The target is a thioredoxin domain-containing protein from Polaribacter, or possibly one domain of it: MAMKKQILMFVIVFNSLITSYAQNNPVPEYLENNTFSKELLSFKMTNLEGKVVSLGEVLELHKGKKVVIDFWASWCRDCILDVPAAKKLKRKTINTDYVYISLDKDIERWKRAITYWKIKGDHYYIKEGWENELSKYVDLDWIPRYIVLDEAGVIKLPKALKISDKEIKEIVD

The starting design is a nanobody, numbered sequentially along its chain rather than by an antibody scheme: DVQLQESGGGLVQAGGSLRLSCAASGSTISTYNVGWWRQAPGKEREFVARITITGRTKLADSVKGRFTISIDSAENTLALQMNRLKPEDTAVYYCFAIYDGSYWGQGTQVTVSS

Predicted starting complex, target first:
């Protein structure tokens, strides 16, 4: 009797998971909220001076301006290849702030790359690298990754993989 | 560092199937976000499918229901099963791995004839 109930519960749970996955490869859940959750606002990052700041503090610093968030790393060739186009976009979008979040674990390489490639913006790194709450929340699976926020911090574009993406320009230009 | 080598490409008629493999050496493939991009002549690279290090899969809308991505941990390989192939699937398919570096295979040609 108890073993049959356990098997039935397992089958029901399994079928529910399959049905959800198969029926609906939905838009990532963060699109349904259009914001970073209150819990995520306490997520910690480190700036160029080595100071730990929260995501909430970073978002507050940029309130009143559109924001392009750029997830990158100094070892990422595709990220570096986007730098010239990003510089061109920045010259056209003086009222947009650019926030860089690096997955680098080698801090000195990260700092050297910023200097060498002359990447201007607000720079942070995540000491945990790829596996962290922010990466999980935005379903980060590739870099470069761009997220565009409006002046109130609302997510207008949750995912772009090139800085030249037309949707980025439509929001920030 | 991880080295990636694709195999399984070729010529197939529309409606047919192919299975691509990506053999990894130097590191365990499941410790990376891994997947496939493709590039047709004169077009930009296009995402196809990936598995994250936590096991979450994603396929591009254009291949959902036709392609399946999987890892064989024993063989340290990534596979892409491609069913009901269309001429639009013709491209060079690249295996990638990304986590603390980005790594690419050399690519394997898939050609789907009508």
């Amino acid at each position: 009797m108890a073993m049959k109930k356990q098997i039935l519960m397992f089958v029901i749970v399994f079928n529910s998971l399959i049905t959800s996955y198969a029926q609906n490869n939905p838009v990532p859940e963060y699109l349904e909220n259009n914001t970073f959750s209150k819990e995520l606002l306490s997520f910690k990052m480190t700036n160029l001076e080595g100071k730990v700041v929260s995501l909430g503090e970073v978002l507050e610093l940029h309130k009143g301006k559109k924001v392009v968030i750029d997830f990158w790393a100094s070892w990422c060739r595709d990220c570096i290849l986007d730098v010239p186009a990003a510089k061109k976009l920045k010259r056209k979008t003086i009222n947009t702030d650019y926030v860089y979040i690096s997955l680098d674990k080698d801090i000195e390489r990260w700092k050297r790359a910023i200097t060498y490639w002359k990447i201007k913006g607000d720079h942070y790194y995540i000491k945990e690298g790829w596996e962290n709450e922010l990466s999980k929340y935005v379903d980060l699976d590739w870099i470069p990754r761009y997220i565009v926020l409006d002046e109130a911090g609302v997510i207008k574009l949750p995912k772009a993989l090139k800085i030249s993406d037309k949707e980025i320009k439509e929001i920030v230009d | 560092d991880v080295q990636l080598q694709e195999s399984g490409g070729g010529l197939v008629q529309a409606g047919g199937s192919l299975r691509l493999s990506c053999a990894a050496s130097g590191s365990t493939i499941s410790t990376y976000n891994v997947g496939w991009w493709r590039q047709a002549p004169g077009k930009e690279r296009e995402f196809v499918a990936r598995i994250t290090i936590t096991g979450r899969t994603k396929l591009a809308d254009s291949v959902k229901g036709r392609f399946t991505i999987s890892i064989d941990s024993a063989e340290n390989t990534l596979a892409l099963q491609m069913n009901r192939l269309k001429p639009e699937d013709t491209a060079v398919y690249y295996c990638f791995a990304i986590y603390d570096g980005s790594y690419w295979g050399q690519g394997t040609q898939v050609t789907v004839s009508s």

All structures and binding effects here are computed, and none has been tested by experiment.

The binder's framework residues Trp37 and Trp104, with Phe96 and Ile98 of CDR3, gather around the target's Trp142. Ile98 also reaches the target's Trp75 and shares its Trp130 with binder Tyr99 and Asn33. Binder Arg50 forms salt bridges with target Asp139 and Asp141, while binder Glu44 and Arg45 pair with target Lys162 and Asp78, respectively. Each mutant is built on, and compared with, the best design so far, called the working design.

According to the structural model, R50K greatly decreases binding. Lysine keeps the positive charge that this CDR2 position presents to the target's Asp139 and Asp141, yet the mutant cannot be placed reliably. Arginine's broad, flat guanidinium group may span these carboxylates better than a single amine can.

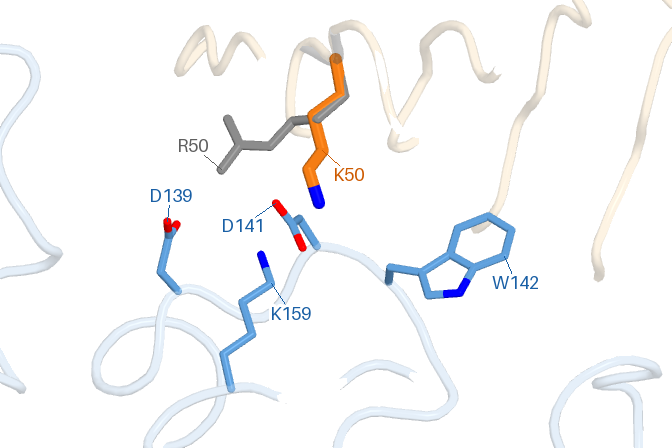
R50K laid onto the earlier design's pose, with the old side chain gray, the new one orange and target Asp139, Asp141, Trp142 and Lys159 blue. These views use one predicted model apiece and draw its polar contacts as dashes; the text goes by what most predictions agree on, which may be fewer bonds.

The modeled complex suggests that N33H, T52S and I98M together loosen binding sharply. Asn33 in CDR1 originally rests on the target's Trp130, Thr52 in CDR2 grazes its Asp141, and Ile98 lies against its exposed tryptophans. Flexible methionine may fill that space less well than branched isoleucine, but no dependable pose emerges and the changes cannot be separated.

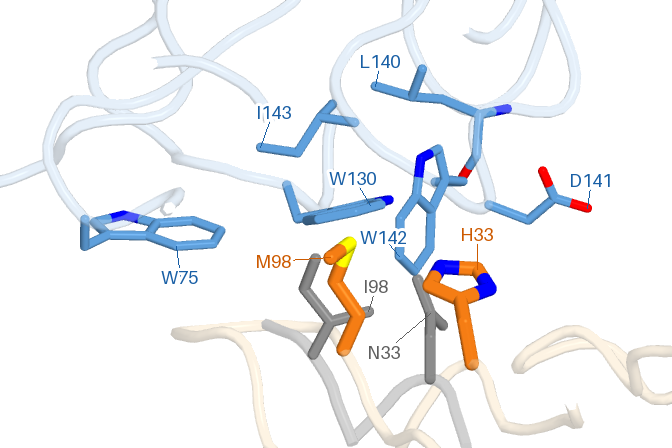
I98M and N33H with target Trp75, Trp130, Asp141 and Trp142.

The binder is next changed by R56N, F96V and I98Y, and the predicted result is impaired binding. Position 56 in CDR2 loses its faint contact with target Asp139, while Val96 still meets target Trp142. Tyr98 keeps Trp130 and Trp142 and hydrogen-bonds to the target's Asp141 backbone, but lets go of Trp75. The pose shifts, and binder Lys58 gains salt bridges with Asp139 and Asp141. The new polar contacts apparently do not repay what is disturbed.

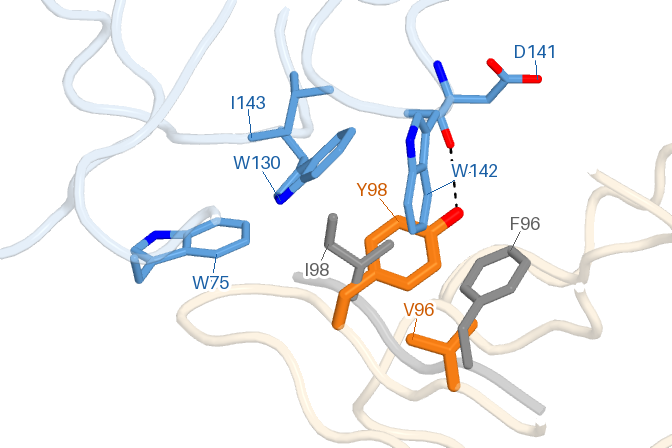
I98Y and F96V with target Trp75, Trp130, Asp141 and Trp142.

The combination of R50H, L59F and Y99W is likely to be very detrimental to binding. Histidine is shorter than arginine and mostly uncharged, a poor prospect for the target's aspartates. The other changes enlarge Leu59, which brushes target Asn25, and Tyr99, which leans on target Trp130. The mutant's placement is uncertain, and any of them could contribute.

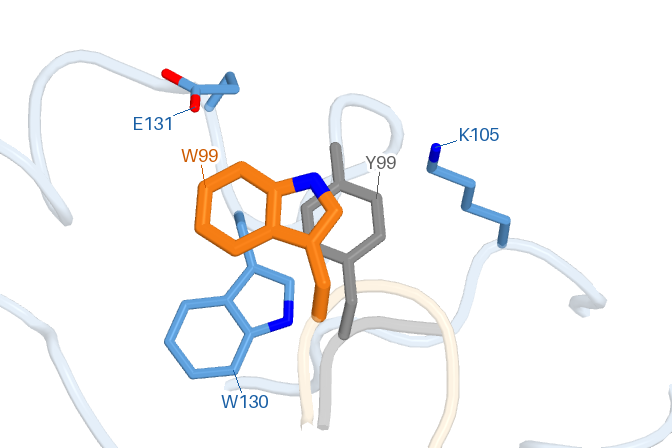
Y99W with target Lys105, Trp130 and Glu131.

In the model, N33D greatly decreases binding. Aspartate has nearly the shape of the asparagine that lies against target Trp130, so charge is the likely reason no convincing pose is found. A carboxylate here would sit near an aromatic ring and the target's own Asp141.

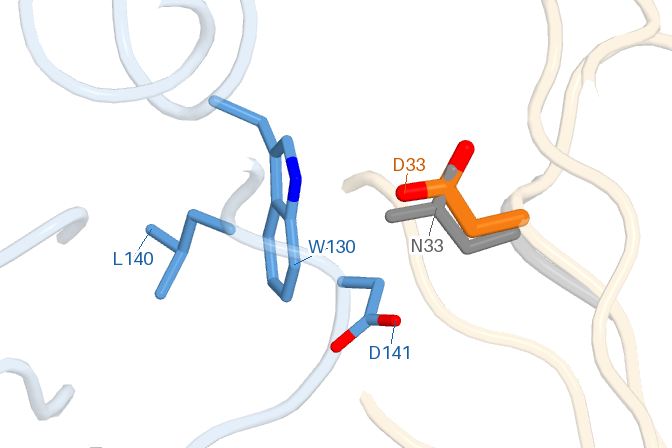
N33D laid onto the earlier design's pose, with target Trp130, Leu140 and Asp141.

Modeling suggests that R50K with I53V and D100S loosens binding considerably. Valine shortens the CDR2 side chain resting on target Glu131, and serine replaces a CDR3 aspartate that just reaches target Trp75. The binding position is again unresolved. Since R50K has a similar effect alone, this says little about its companions beyond their failure to rescue it.

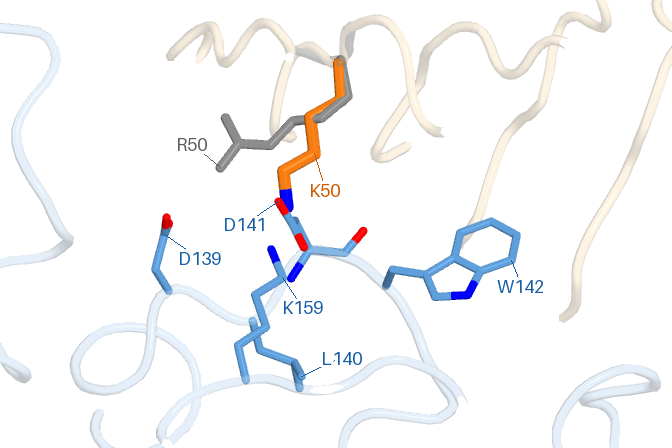
R50K laid onto the earlier design's pose, with target Asp139, Asp141, Trp142 and Lys159.

With G101I, the predicted consequence is severe impairment of binding. Gly101 in CDR3 makes only glancing contact with target Trp75, and the isoleucine mutant has no reliable pose. The loop may need backbone angles that favor glycine, or may lack room for a side chain.

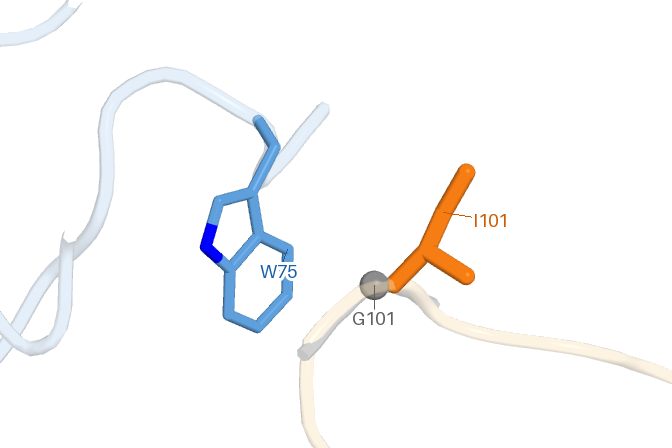
G101I beside target Trp75.

S102Q is likely to be beneficial for binding. Ser102 in CDR3 hardly reaches target Trp75, whereas glutamine hydrogen-bonds to both the side chain and backbone of target Asp78 and lies against Asp78 and Trp142. Its length seems to deliver an amide to polar partners that serine cannot reach. Elsewhere, binder Lys58 pairs with target Asp139, and the backbone of binder Tyr99 bonds to target Trp130. This mutant becomes the working design.

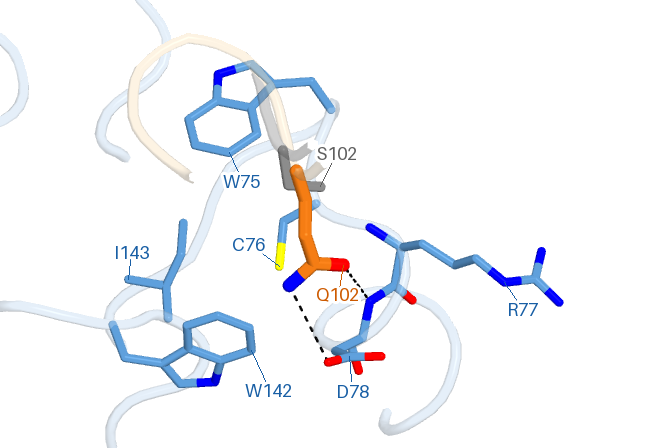
S102Q with target Trp75, Cys76, Asp78, Trp142 and Ile143.

According to the model, T54S, R56V and K58G together increase binding. In the working design, Arg56 and Lys58 of CDR2 both form salt bridges with target Asp139, though Lys58 also sits near the like-charged target Lys159, and Thr54 grazes target Glu131. Afterward, Ser54 and Val56 have no lasting contact, and Gly58 only brushes target Pro26.

The pose shifts: binder Tyr99 replaces Ile53 against Glu131 and loses its backbone bond to Trp130, while binder Arg50 now lies near Lys159. Thinning a cluster of positive charges may let the binder settle better, but the contacts do not clearly explain the gain or single out one change. All three are carried forward.

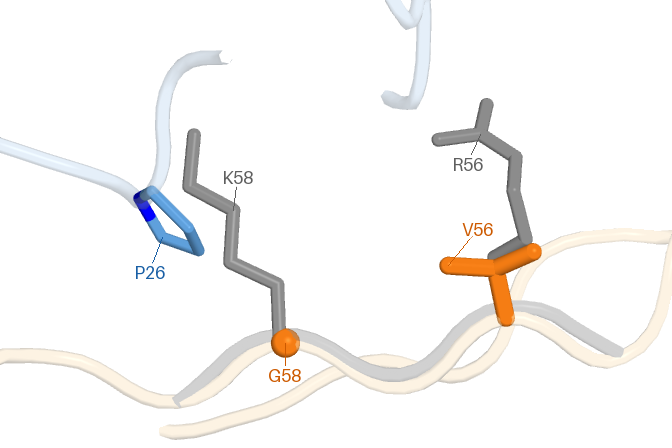
K58G and R56V near target Pro26, with the old binder laid onto the new pose.

On this background, the modeled complex suggests that R50K loosens binding. Lysine retains the salt bridges with target Asp139 and Asp141 and the closeness to target Lys159, and binder Gln102 even gains bonds to the target's backbone at Arg77 and Asp78. The contacts therefore do not account for the loss, although arginine may offer better hydrogen-bond geometry. Arg50 stays.

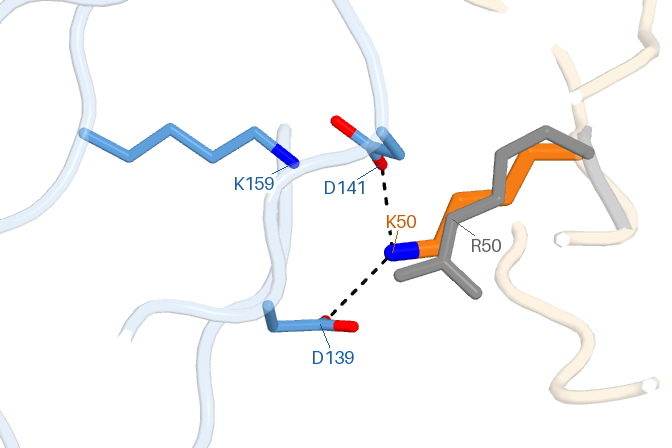
R50K with target Asp139, Asp141 and Lys159.

The binder is changed by F96T, and enhanced binding is predicted. Threonine touches target Trp142 just as phenylalanine does, so the ring appears dispensable. Binder Gln102 now bonds to the target's backbone at Asp78 and Ile143, and binder Glu44 rests against target Lys162. A smaller residue at the base of CDR3 may let its neighbors seat more closely. Thr96 joins the working design.

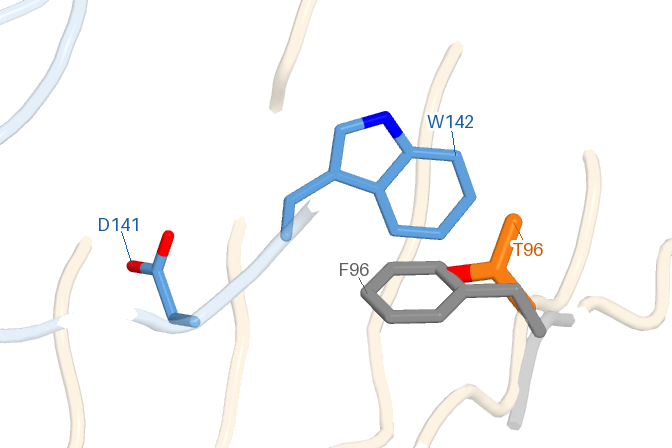
F96T with target Asp141 and Trp142.

R50Y, L59M and T96F together are likely to be highly detrimental to binding. Tyrosine removes the charge facing target Asp139 and Asp141, methionine replaces a leucine at the fringe near target Pro26, and phenylalanine restores bulk against target Trp142. No trustworthy pose results. The changes at 50 and 96 both go against earlier single-mutant results, but their shares are unknown.

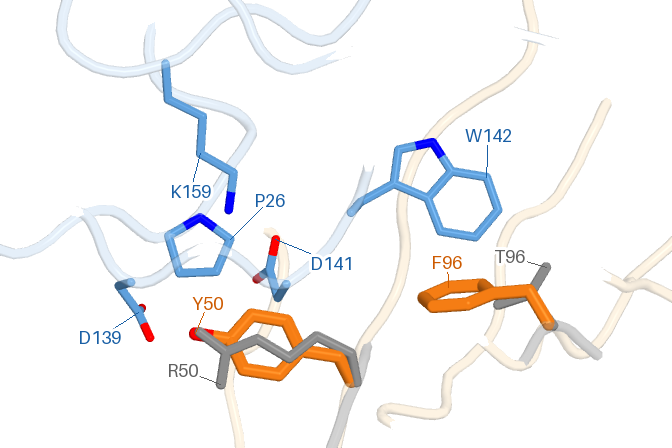
R50Y and T96F laid onto the earlier design's pose, with target Pro26, Asp139, Asp141, Trp142 and Lys159.

By the structural model, N33K, G58K and Q102N greatly decrease binding. Lysines replace Asn33, now lightly touching target Trp130, Leu140 and Asp141, and Gly58, beside target Pro26. Asparagine keeps the amide at 102 but is one carbon shorter, perhaps too short to link target Asp78 and Ile143. With the complex poorly defined, the cause remains open.

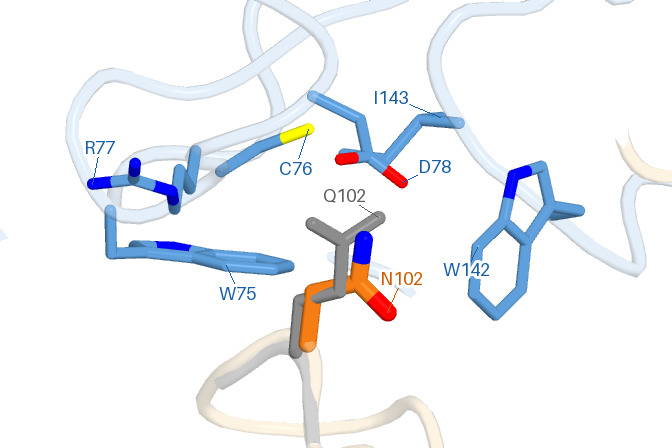
Q102N laid onto the earlier design's pose, with target Cys76, Asp78, Trp142 and Ile143.

The modeling suggests that N33R, T52I and G101R loosen binding drastically. Each puts a larger residue at a lightly contacting position: 33 near target Trp130, 52 near target Asp141 and 101 near target Trp75. The mutant finds no clear placement, so light contact may not mean spare room.

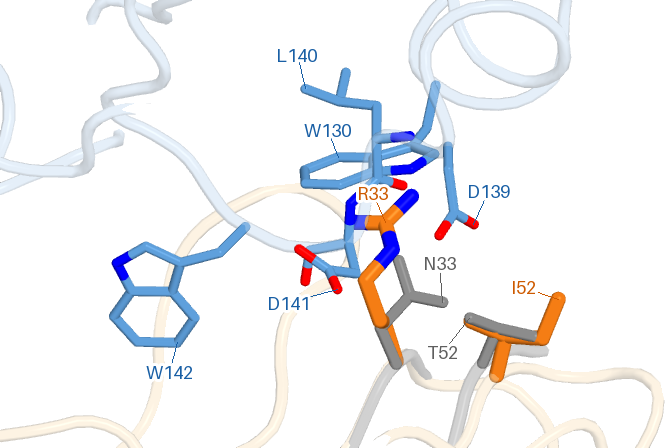
N33R and T52I laid onto the earlier design's pose, with target Trp130, Asp139, Leu140, Asp141 and Trp142.

Following Q102A, binding is predicted to be impaired. Alanine gives up glutamine's hydrogen bonds to target Asp78 and Ile143 and its packing against Cys76, Asp78 and Trp142, leaving a faint touch on Trp75. Binder Trp104 also loses its hydrogen bond to Asp78. This supports the inference that position 102 needs both reach and a polar tip.

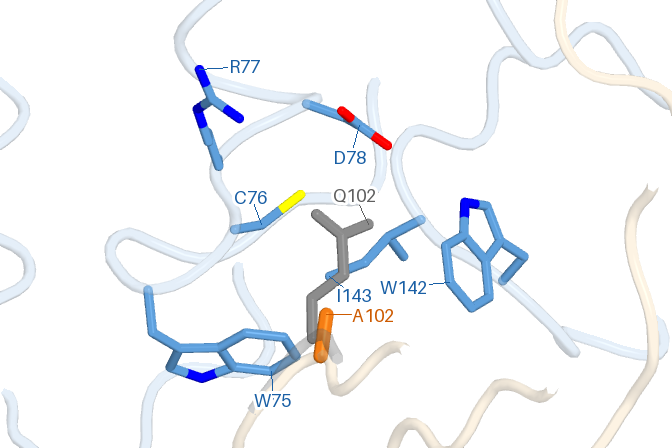
Q102A with target Trp75, Cys76, Asp78, Trp142 and Ile143.

N33R alone is likely to be strongly detrimental to binding. Where asparagine makes only light contacts, arginine lies against target Trp130 and forms a salt bridge with target Glu131. However, binder Phe47 loses its packing on target Asn25, and binder Trp104 its bond to target Asp78. An attractive local contact seems to come at the expense of the wider fit.

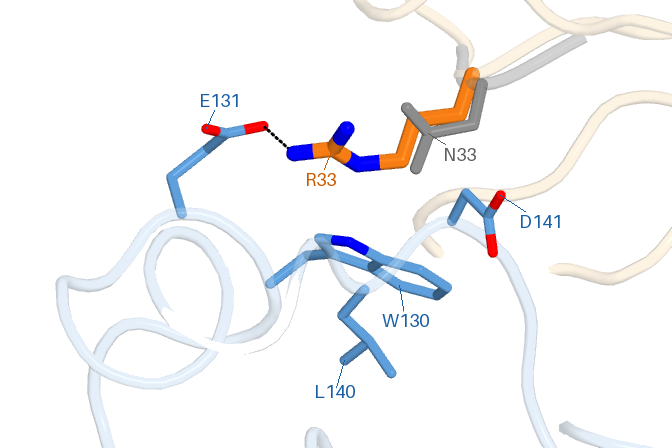
N33R with target Trp130, Glu131, Leu140 and Asp141.

The best design overall carries T54S, R56V, K58G, F96T and S102Q, has a confidently modeled interface and is predicted to bind far better than the start: DVQLQESGGGLVQAGGSLRLSCAASGSTISTYNVGWWRQAPGKEREFVARITISGVTGLADSVKGRFTISIDSAENTLALQMNRLKPEDTAVYYCTAIYDGQYWGQGTQVTVSS

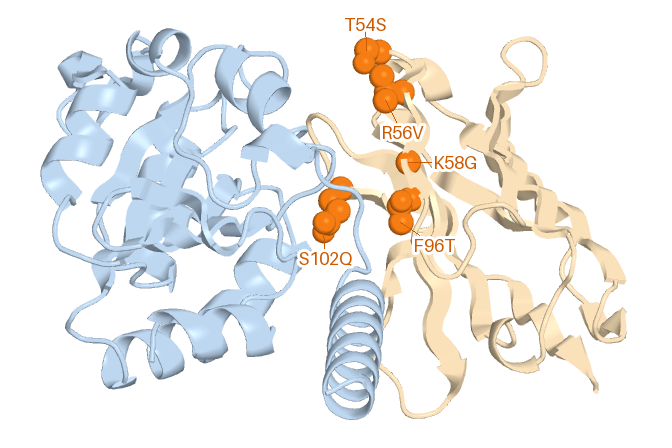
The whole final complex, with the target pale blue, the binder pale orange and side chains that differ from the start as orange spheres.

The predictions favor a binder that surrounds the target's Trp142 with Trp37, Ile98, Trp104, Gln102 and a compact threonine at 96. Ile98 also covers target Trp75 and Trp130, Tyr99 engages target Trp130 and Glu131, and Phe47 rests on target Asn25 and Pro26, though none of these binder residues is changed alone. The clearest polar preferences are arginine at 50, facing target Asp139 and Asp141, and a long, neutral glutamine at 102, bonding to target Asp78 and the Ile143 backbone. Positions 56 and 58 can do without positive charge, at least when changed together with 54.

The models argue against replacing Arg50, even with lysine, against putting either charge on the small, neutral position 33, against bulk at Gly101 and against shortening Gln102. They favor an added salt bridge only if the rest of the interface stays seated.